Nanobody substitutions against the mitochondrial 10 kDa heat shock protein

The target was the mitochondrial 10 kDa heat shock protein from Bilateria.

Target sequence: IKFLPLFDRVLVERFTAETVTKGGIMLPEKSQGKVLQATVVAVGPGSVTQKGEIHPVSVKVGEKVLLPEYGGTKVILDDKDYFLFRDADILGKYVE

Starting nanobody: QVQLAETGGGLVQPGGARTLSCAASESISSFHSMGWYRQAPGKPRELVAEITKKGRITYGDSLKGRFTISRDNAANTVNLQMNNLAPEDTALYYCNARWAGRYLLTNYWGQGTQVTVSS

Co-folded model of the target and the binder:
């Protein structure tokens, strides 16, 4: 089954904790925070302006992005967790 | 239609080594990324290793540096070298390829190849 985000929504797949932890450093007593780096797995067509033009989302499928610490809606597809964010809520993308 | 074929599985003694190979029906340079996942009985499928078109490599949490992914453009394969195998590495190993379309990152999967580590 496929999921197509509507409007300016972006579906992402978060990296695993091991993927983002350099040097294996674990902070004691800190709440297990969500991994904030993610891969864009689907994008909506964008938002519609007052003139009826499409304003595309700022990220493309396959790009690595940084997510906000809170927010997003969990979407489960084929027993795997994905997260849905508005384009404007994504903090940035990593450029190679 | 993209087809992926895994080879190299089988029975291995603890401490042994194995190389898995994934052949693709299309040029491996056309995918956003390719990689290996595994699924042991009663557990969810987990990432083993992934290599992107630009060469970035990501390994799964539990591998402790024992596995190496590589890309062979001449053979059009993505290979997984597995060393110092232990019973916990017993699983069905799947080749994965991800293709980046305009709106969707599409996953393609092979049928899987079984690796069994037993004394």
């Amino acid at each position: 089954i496929k999921f197509l985000p509507l409007f300016d929504r972006v579906l992402v797949e978060r990296f695993t904790a091991e993927t983002v932890t350099k040097g294996g450093i674990m902070l004691p007593e800190k709440s297990q925070g969500k991994v904030l780096q993610a891969t864009v797995v689907a994008v909506g067509p964008g938002s519609v302006t007052q003139k009826g033009e499409i304003h595309p989302v700022s990220v493309k499928v396959g790009e690595k992005v940084l997510l906000p610490e809170y927010g997003g809606t969990k979407v489960i597809l084929d027993d795997k967790d994905y997260f849905l964010f508005r384009d404007a809520d994504i903090l940035g993308k990593y450029v190679e | 239609q993209v087809q992926l074929a895994e080879t190299g599985g089988g029975l291995v003694q603890p401490g042994g080594a194995r190389t898995l190979s994934c052949a693709a029906s299309e040029s491996i340079s056309s995918f956003h990324s390719m990689g290996w996942y595994r699924q042991a009985p009663g557990k969810p499928r987990e990432l083993v290793a992934e290599i992107t078109k630009k060469g970035r490599i990501t390994y799964g949490d539990s591998l402790k540096g024992r596995f190496t992914i590589s890309r062979d453009n001449a053979a059009n394969t993505v290979n997984l070298q597995m060393n110092n195998l232990a019973p916990e590495d017993t699983a069905l190993y799947y080749c994965n390829a991800r293709w980046a379309g305009r709106y969707l990152l599409t996953n393609y999967w092979g049928q899987g190849t079984q690796v069994t580590v037993s004394s």

Binding was never measured; every structure and outcome described here was a computed prediction.

1. The first candidate made two substitutions, R98K/Y103S, in the starting nanobody's CDR3. R98 had formed a salt bridge with target E13, while Y103 had rested against target V43, G44 and P45. Predicted affinity decreased. S103 kept a backbone hydrogen bond to V43 but lost the packing, and K98 found no steady partner. Serine was probably too small, and lysine's charge alone did not preserve the bridge.

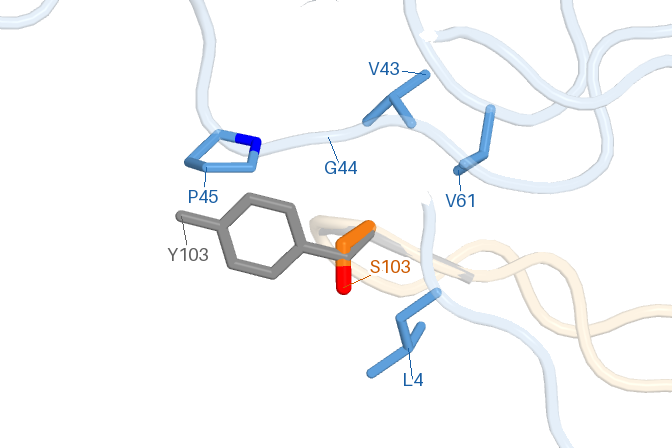
Y103S beside target V43, G44 and P45, with the old side chain gray, the new one orange and target residues blue. In every panel, a dashed line is a polar contact in that particular model; the description keeps to bonds found in a majority of the models.

2. The starting design, still the current lead, next received R98W/A100L/L105V in CDR3. R98 had paired with target E13, A100 had grazed target V61, and L105 had lain against target V41 and V61. Predicted affinity decreased sharply, and the binder could not be placed reliably. Lost charge pairing or poorly fitting hydrophobic side chains may have contributed.

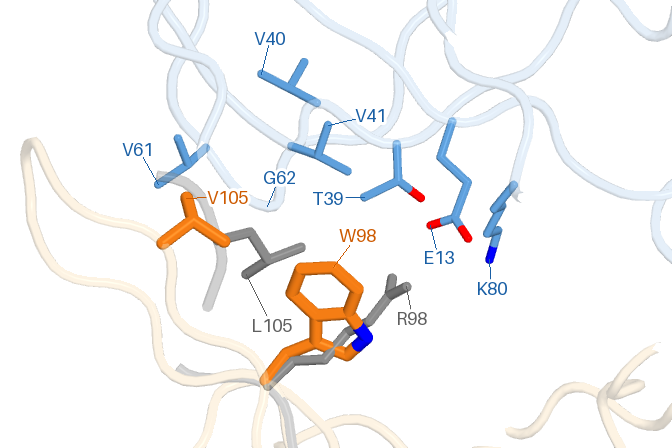
L105V/R98W overlaid on the lead's pose, near target E13, V41 and V61.

3. H32F/R98I/L105F changed the CDR1 histidine that had hydrogen-bonded to the backbone of target G62, along with the partners of target E13 and V41. This was a far poorer predicted binder. No dependable arrangement emerged, so the three effects could not be separated, although isoleucine had no charge to offer E13.

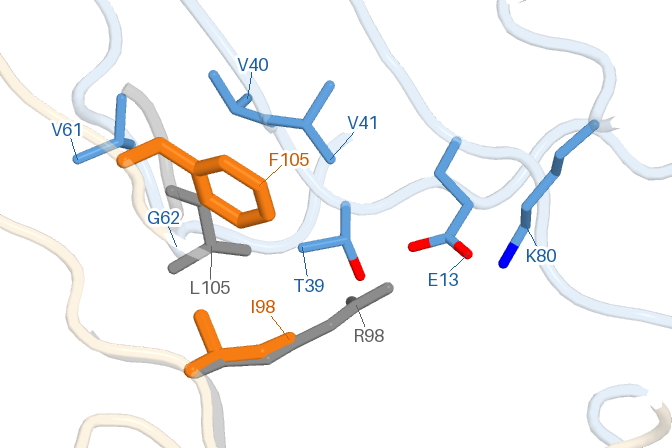
L105F/R98I overlaid on the lead's pose, near target E13, V41 and G62.

4. R98Y/Y103F/L104Y replaced the arginine facing target E13, the tyrosine covering target V43 to P45, and the CDR3 leucine against target K2. The combination was predicted to be severely damaging. The modelled complex was too uncertain to interpret, but removal of the salt bridge was again a plausible cause.

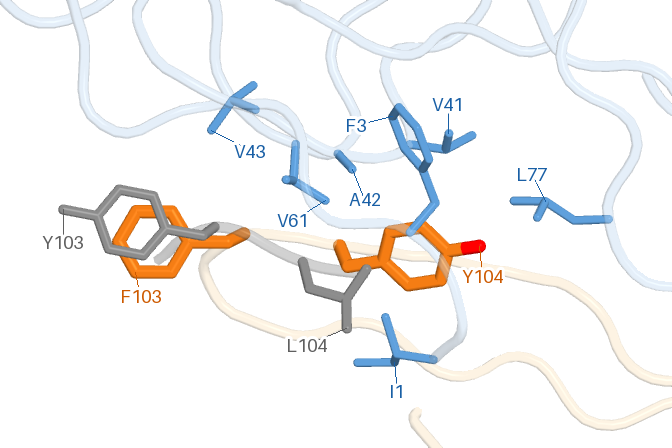
Y103F/L104Y with target F3, V41, A42 and V43.

5. In A100I/L105P, the alanine had lightly touched target V61, and the leucine had made a backbone hydrogen bond with target V41. The pair was predicted to diminish binding greatly and gave no trustworthy structure. Proline lacks an amide hydrogen and restricts the backbone, so it may have disrupted that pairing; isoleucine may also have crowded V61.

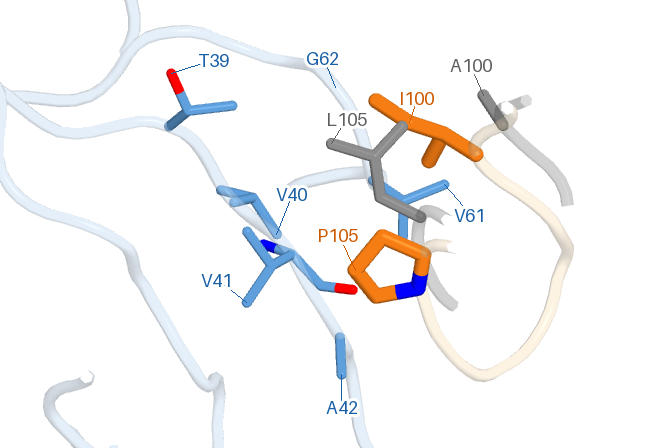
L105P/A100I superimposed on the lead's pose, beside target V41 and V61.

6. K54E/R98H altered a CDR2 lysine lying against target E96 and the arginine bridging to target E13. Predicted affinity decreased steeply, leaving the binder's position unresolved. Both substitutions withdrew positive charge from acidic neighbours: glutamate could have repelled E96, and histidine, shorter and mostly neutral, was an unlikely match for E13.

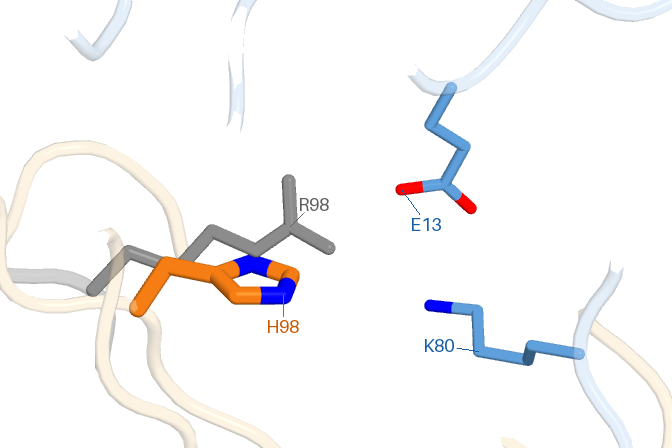
R98H with target E13 and K80.

7. R56Y/Y103W exchanged a CDR2 arginine that had formed a salt bridge with target E96 and enlarged the ring on target V43, G44 and P45. The result was a much poorer predicted binder. W103 retained the tyrosine's contacts, but Y56 merely leaned on E96. The binder shifted, and its framework D61 left target E18. The missing salt bridge or the bulkier ring could have driven this movement.

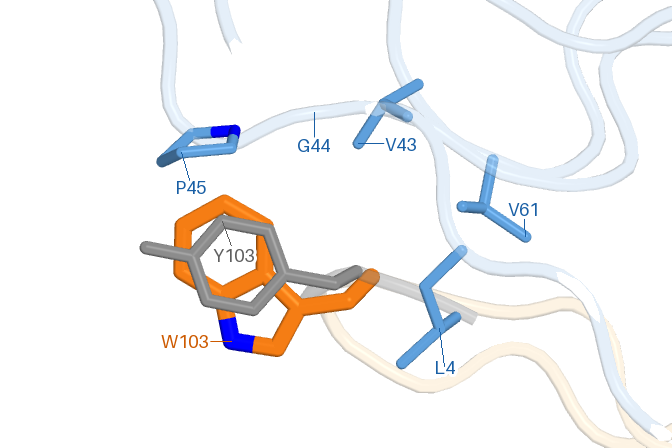
Y103W beside target V43, G44 and P45.

8. K54G/R98Q/L104M changed the residues that had met target E96, E13 and K2, respectively. It was predicted to be highly damaging, and no new contacts could be assigned with confidence. Glutamine can donate hydrogen bonds but carries no charge, so it probably could not stand in for arginine.

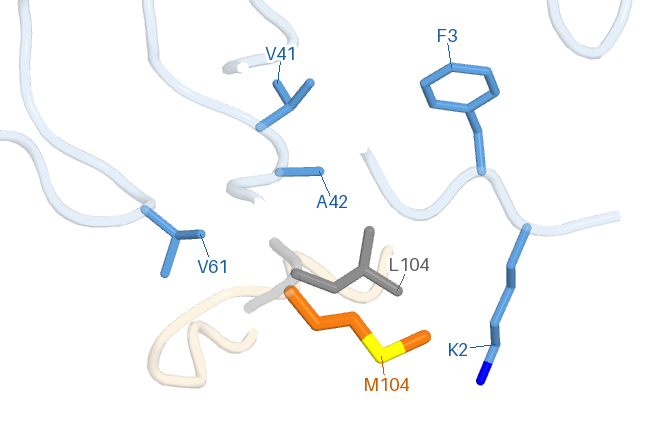
L104M overlaid on the lead's pose, near target K2, F3 and A42.

9. Y59N/Y103F/L105M involved a CDR2 tyrosine that had brushed target T19, the ring over target V43 to P45, and the leucine on target V41 and V61. Predicted affinity increased, and this candidate became the current lead. M105 preserved the leucine's packing and backbone bond, while binder A100 settled against V61. F103 kept only its backbone bond to V43, and N59 had no lasting contact. Flexible methionine may have let the loop sit better, but the contacts did not single out a cause.

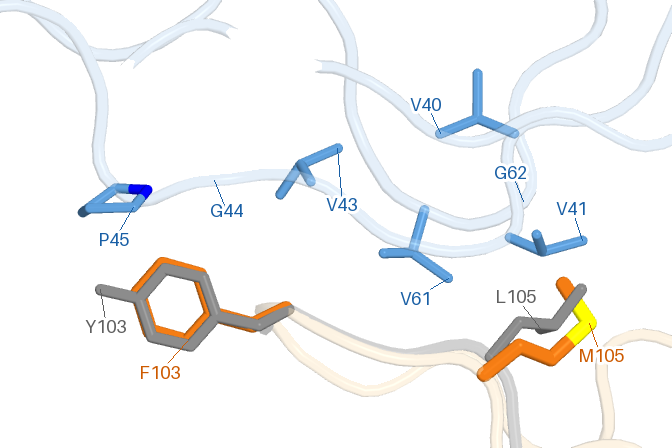
Y103F/L105M with target V41, V43, P45 and V61.

10. On this new lead, G101N/F103M replaced a CDR3 glycine that had skimmed target V61 and the phenylalanine whose backbone had paired with target V43. Predicted affinity decreased greatly, with no reliable placement of the binder. Glycine permits backbone angles that most residues resist, so its removal may have distorted the loop.

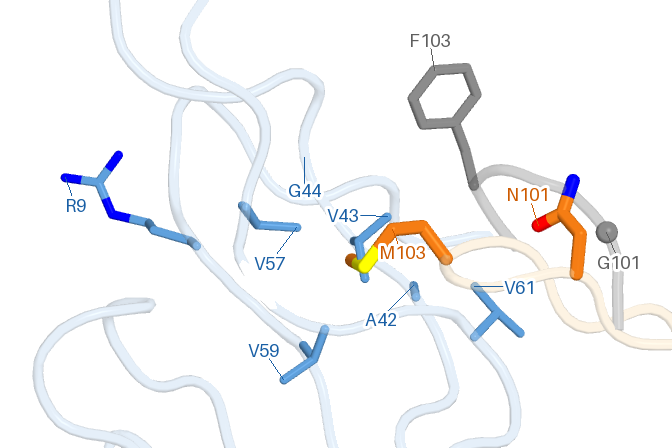
F103M/G101N superimposed on the lead's pose, near target V43, G44 and V61.

11. A100I/G101L/F103Y enlarged both small residues beside target V61 and restored tyrosine opposite target V43. This candidate was a far poorer predicted binder, and its interface remained uncertain. Because the starting design had accommodated tyrosine, the added bulk at binder positions 100 and 101 seemed the likelier problem.

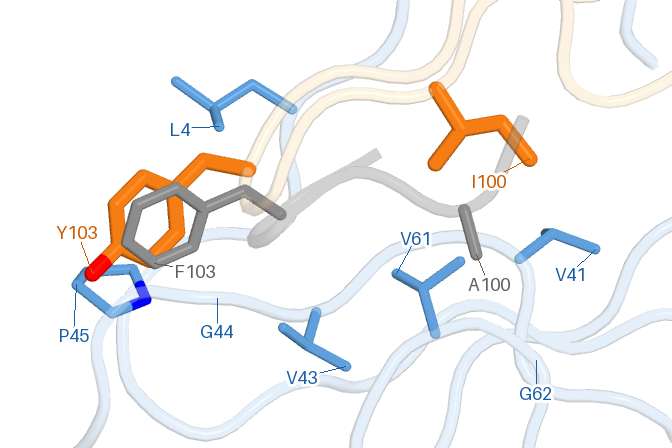
F103Y/A100I with target V43, P45 and V61.

12. K54S/R98E/M105L changed the partners of target E96 and E13 and returned leucine to the site on target V41 and V61. The set was predicted to diminish binding severely. No convincing complex was obtained, but placing a negative charge opposite E13 plausibly turned attraction into repulsion.

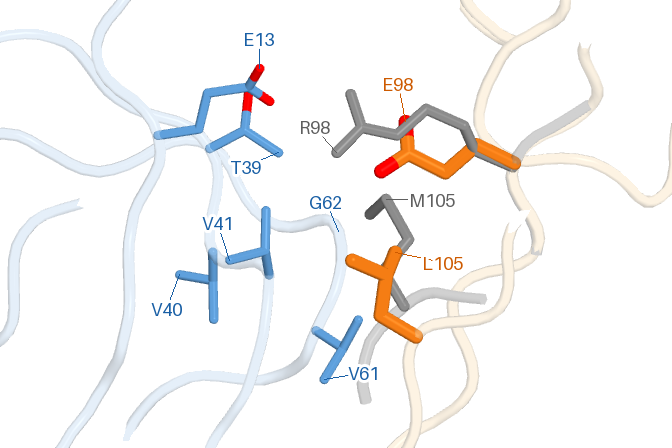
M105L/R98E overlaid on the lead's pose, beside target E13, V41 and V61.

13. G101D/L104F replaced the glycine at the edge of target V61 and the leucine that now lay against target K2 and L4. Predicted affinity decreased. F104 kept those contacts and added target A42, binder F103 gained packing against target V43 and P45, and D101 hardly reached V61. The added contacts did not explain the decline; loop strain or a charge near a hydrophobic patch might have outweighed them.

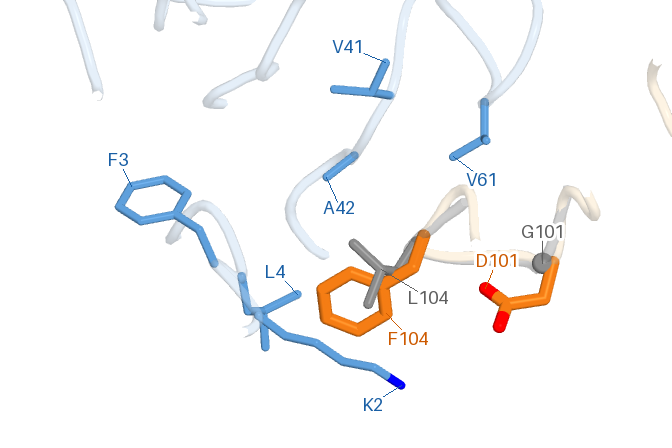
L104F/G101D with target K2, L4, A42 and V61.

14. G101L/L104V varied the same two positions, next to target V61 and target K2 and L4. It was predicted to be very damaging, and the binding geometry could not be established. Leucine may have hindered the loop's turn, while the shorter, branched valine may have fallen short of K2 and L4.

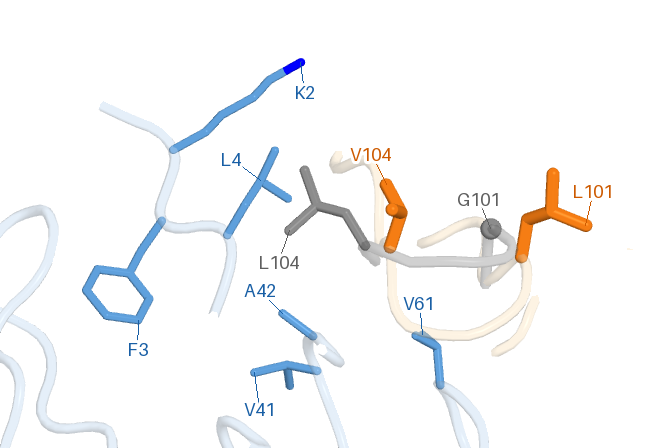
L104V/G101L superimposed on the lead's pose, near target K2, L4 and V61.

15. R56Y/R98N removed two arginines: R56 by now only grazed target F15, whereas R98 still bridged to target E13. A large decrease in predicted affinity followed. The binder moved, with Y56 against target F15 and K64, N98 hydrogen-bonded to target Y82, and binder A100 no longer packed against target V61. The new contacts apparently could not compensate for those lost.

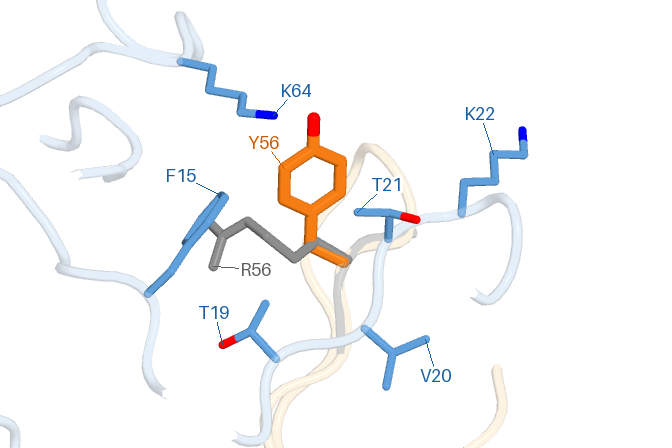
R56Y near target F15 and K64, with the old binder overlaid on the new pose.

16. In CDR3, R102S/F103H/M105L changed an arginine lightly touching target V43 and V61, plus the residues whose backbones paired with target V43 and V41. This was predicted to diminish binding greatly. Both backbone bonds survived, and H103 added packing and a hydrogen bond at V43. However, the binder shifted: S102 only brushed V43, L105 traded V61 for target G62, and A100 lost its V61 packing. Weaker coverage of V61 was a possible explanation.

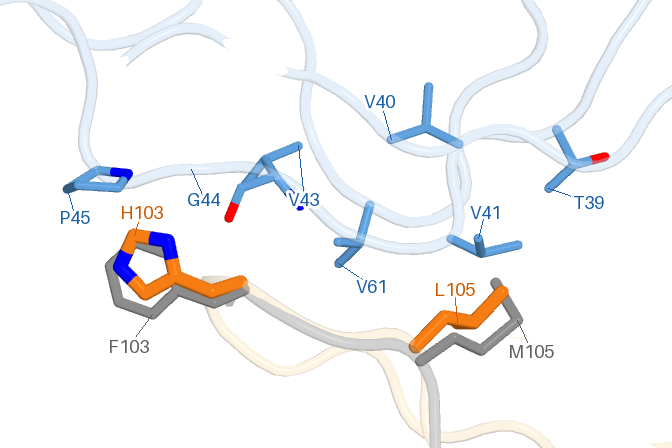
F103H/M105L with target V41, V43 and V61.

17. H32F/F103R replaced the histidine hydrogen-bonded to target G62 and the phenylalanine held to target V43 through its backbone. The pair was predicted to boost binding and became the current lead. F32 gave up the hydrogen bond but rested on target T39 and G62. R103 kept the backbone pairing, added a hydrogen bond to the V43 backbone, and lay along target V43, G44 and P45. Arginine's long stem and polar tip probably suited this exposed backbone, though either substitution could have supplied the gain.

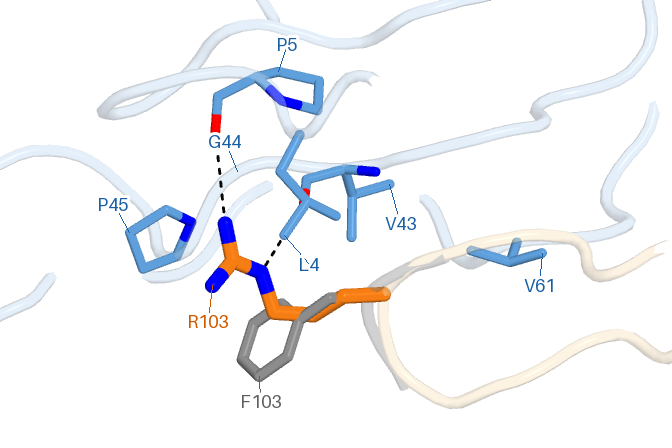
F103R beside target V43, G44 and P45.

The best design overall carried H32F/Y59N/Y103R/L105M relative to the start. It was a far better predicted binder, with a confidently modelled interface.

Final nanobody: QVQLAETGGGLVQPGGARTLSCAASESISSFFSMGWYRQAPGKPRELVAEITKKGRITNGDSLKGRFTISRDNAANTVNLQMNNLAPEDTALYYCNARWAGRRLMTNYWGQGTQVTVSS

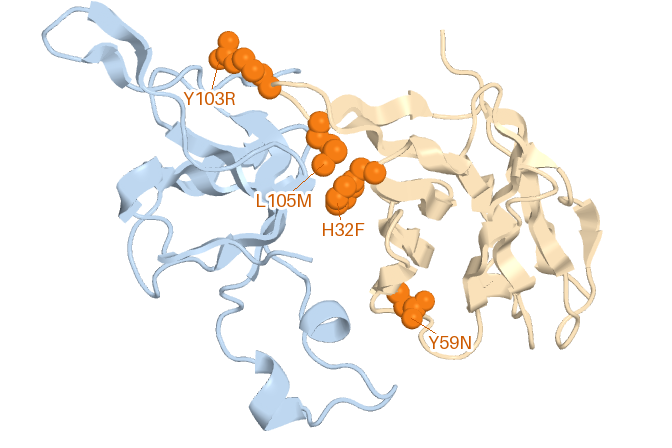
The final complex, with the target pale blue, the binder pale orange and the side chains of H32F/Y59N/Y103R/L105M as orange spheres.

The predictions favored an interface carried by CDR3, with the backbones of binder positions 103 and 105 paired to target V43 and V41. The preferred side chains were a long hydrogen-bond donor, arginine, at 103; flexible, hydrophobic methionine at 105; leucine at 104 against target K2 and L4; and arginine at 98 for target E13. Small residues at 100 and 101 suited the approach to target V61. Around this core, binder F32 covered target T39 and G62, binder R56 rested on target F15, binder T58 hydrogen-bonded to target T19, and the binder's framework K64 formed a salt bridge with target E18.

The predictions disfavored every candidate that replaced binder R98, even with lysine, as well as those that enlarged A100 or G101, replaced K54 or L104, or put tyrosine at 56 or proline, valine or phenylalanine at 105. Because substitutions always came in groups, these preferences remained inferences: H32F appeared in both a far poorer predicted binder and the best one. Extra contacts alone were not enough, and both gains in predicted affinity came with the E13 salt bridge, the backbone pairing and the packing on V61 intact.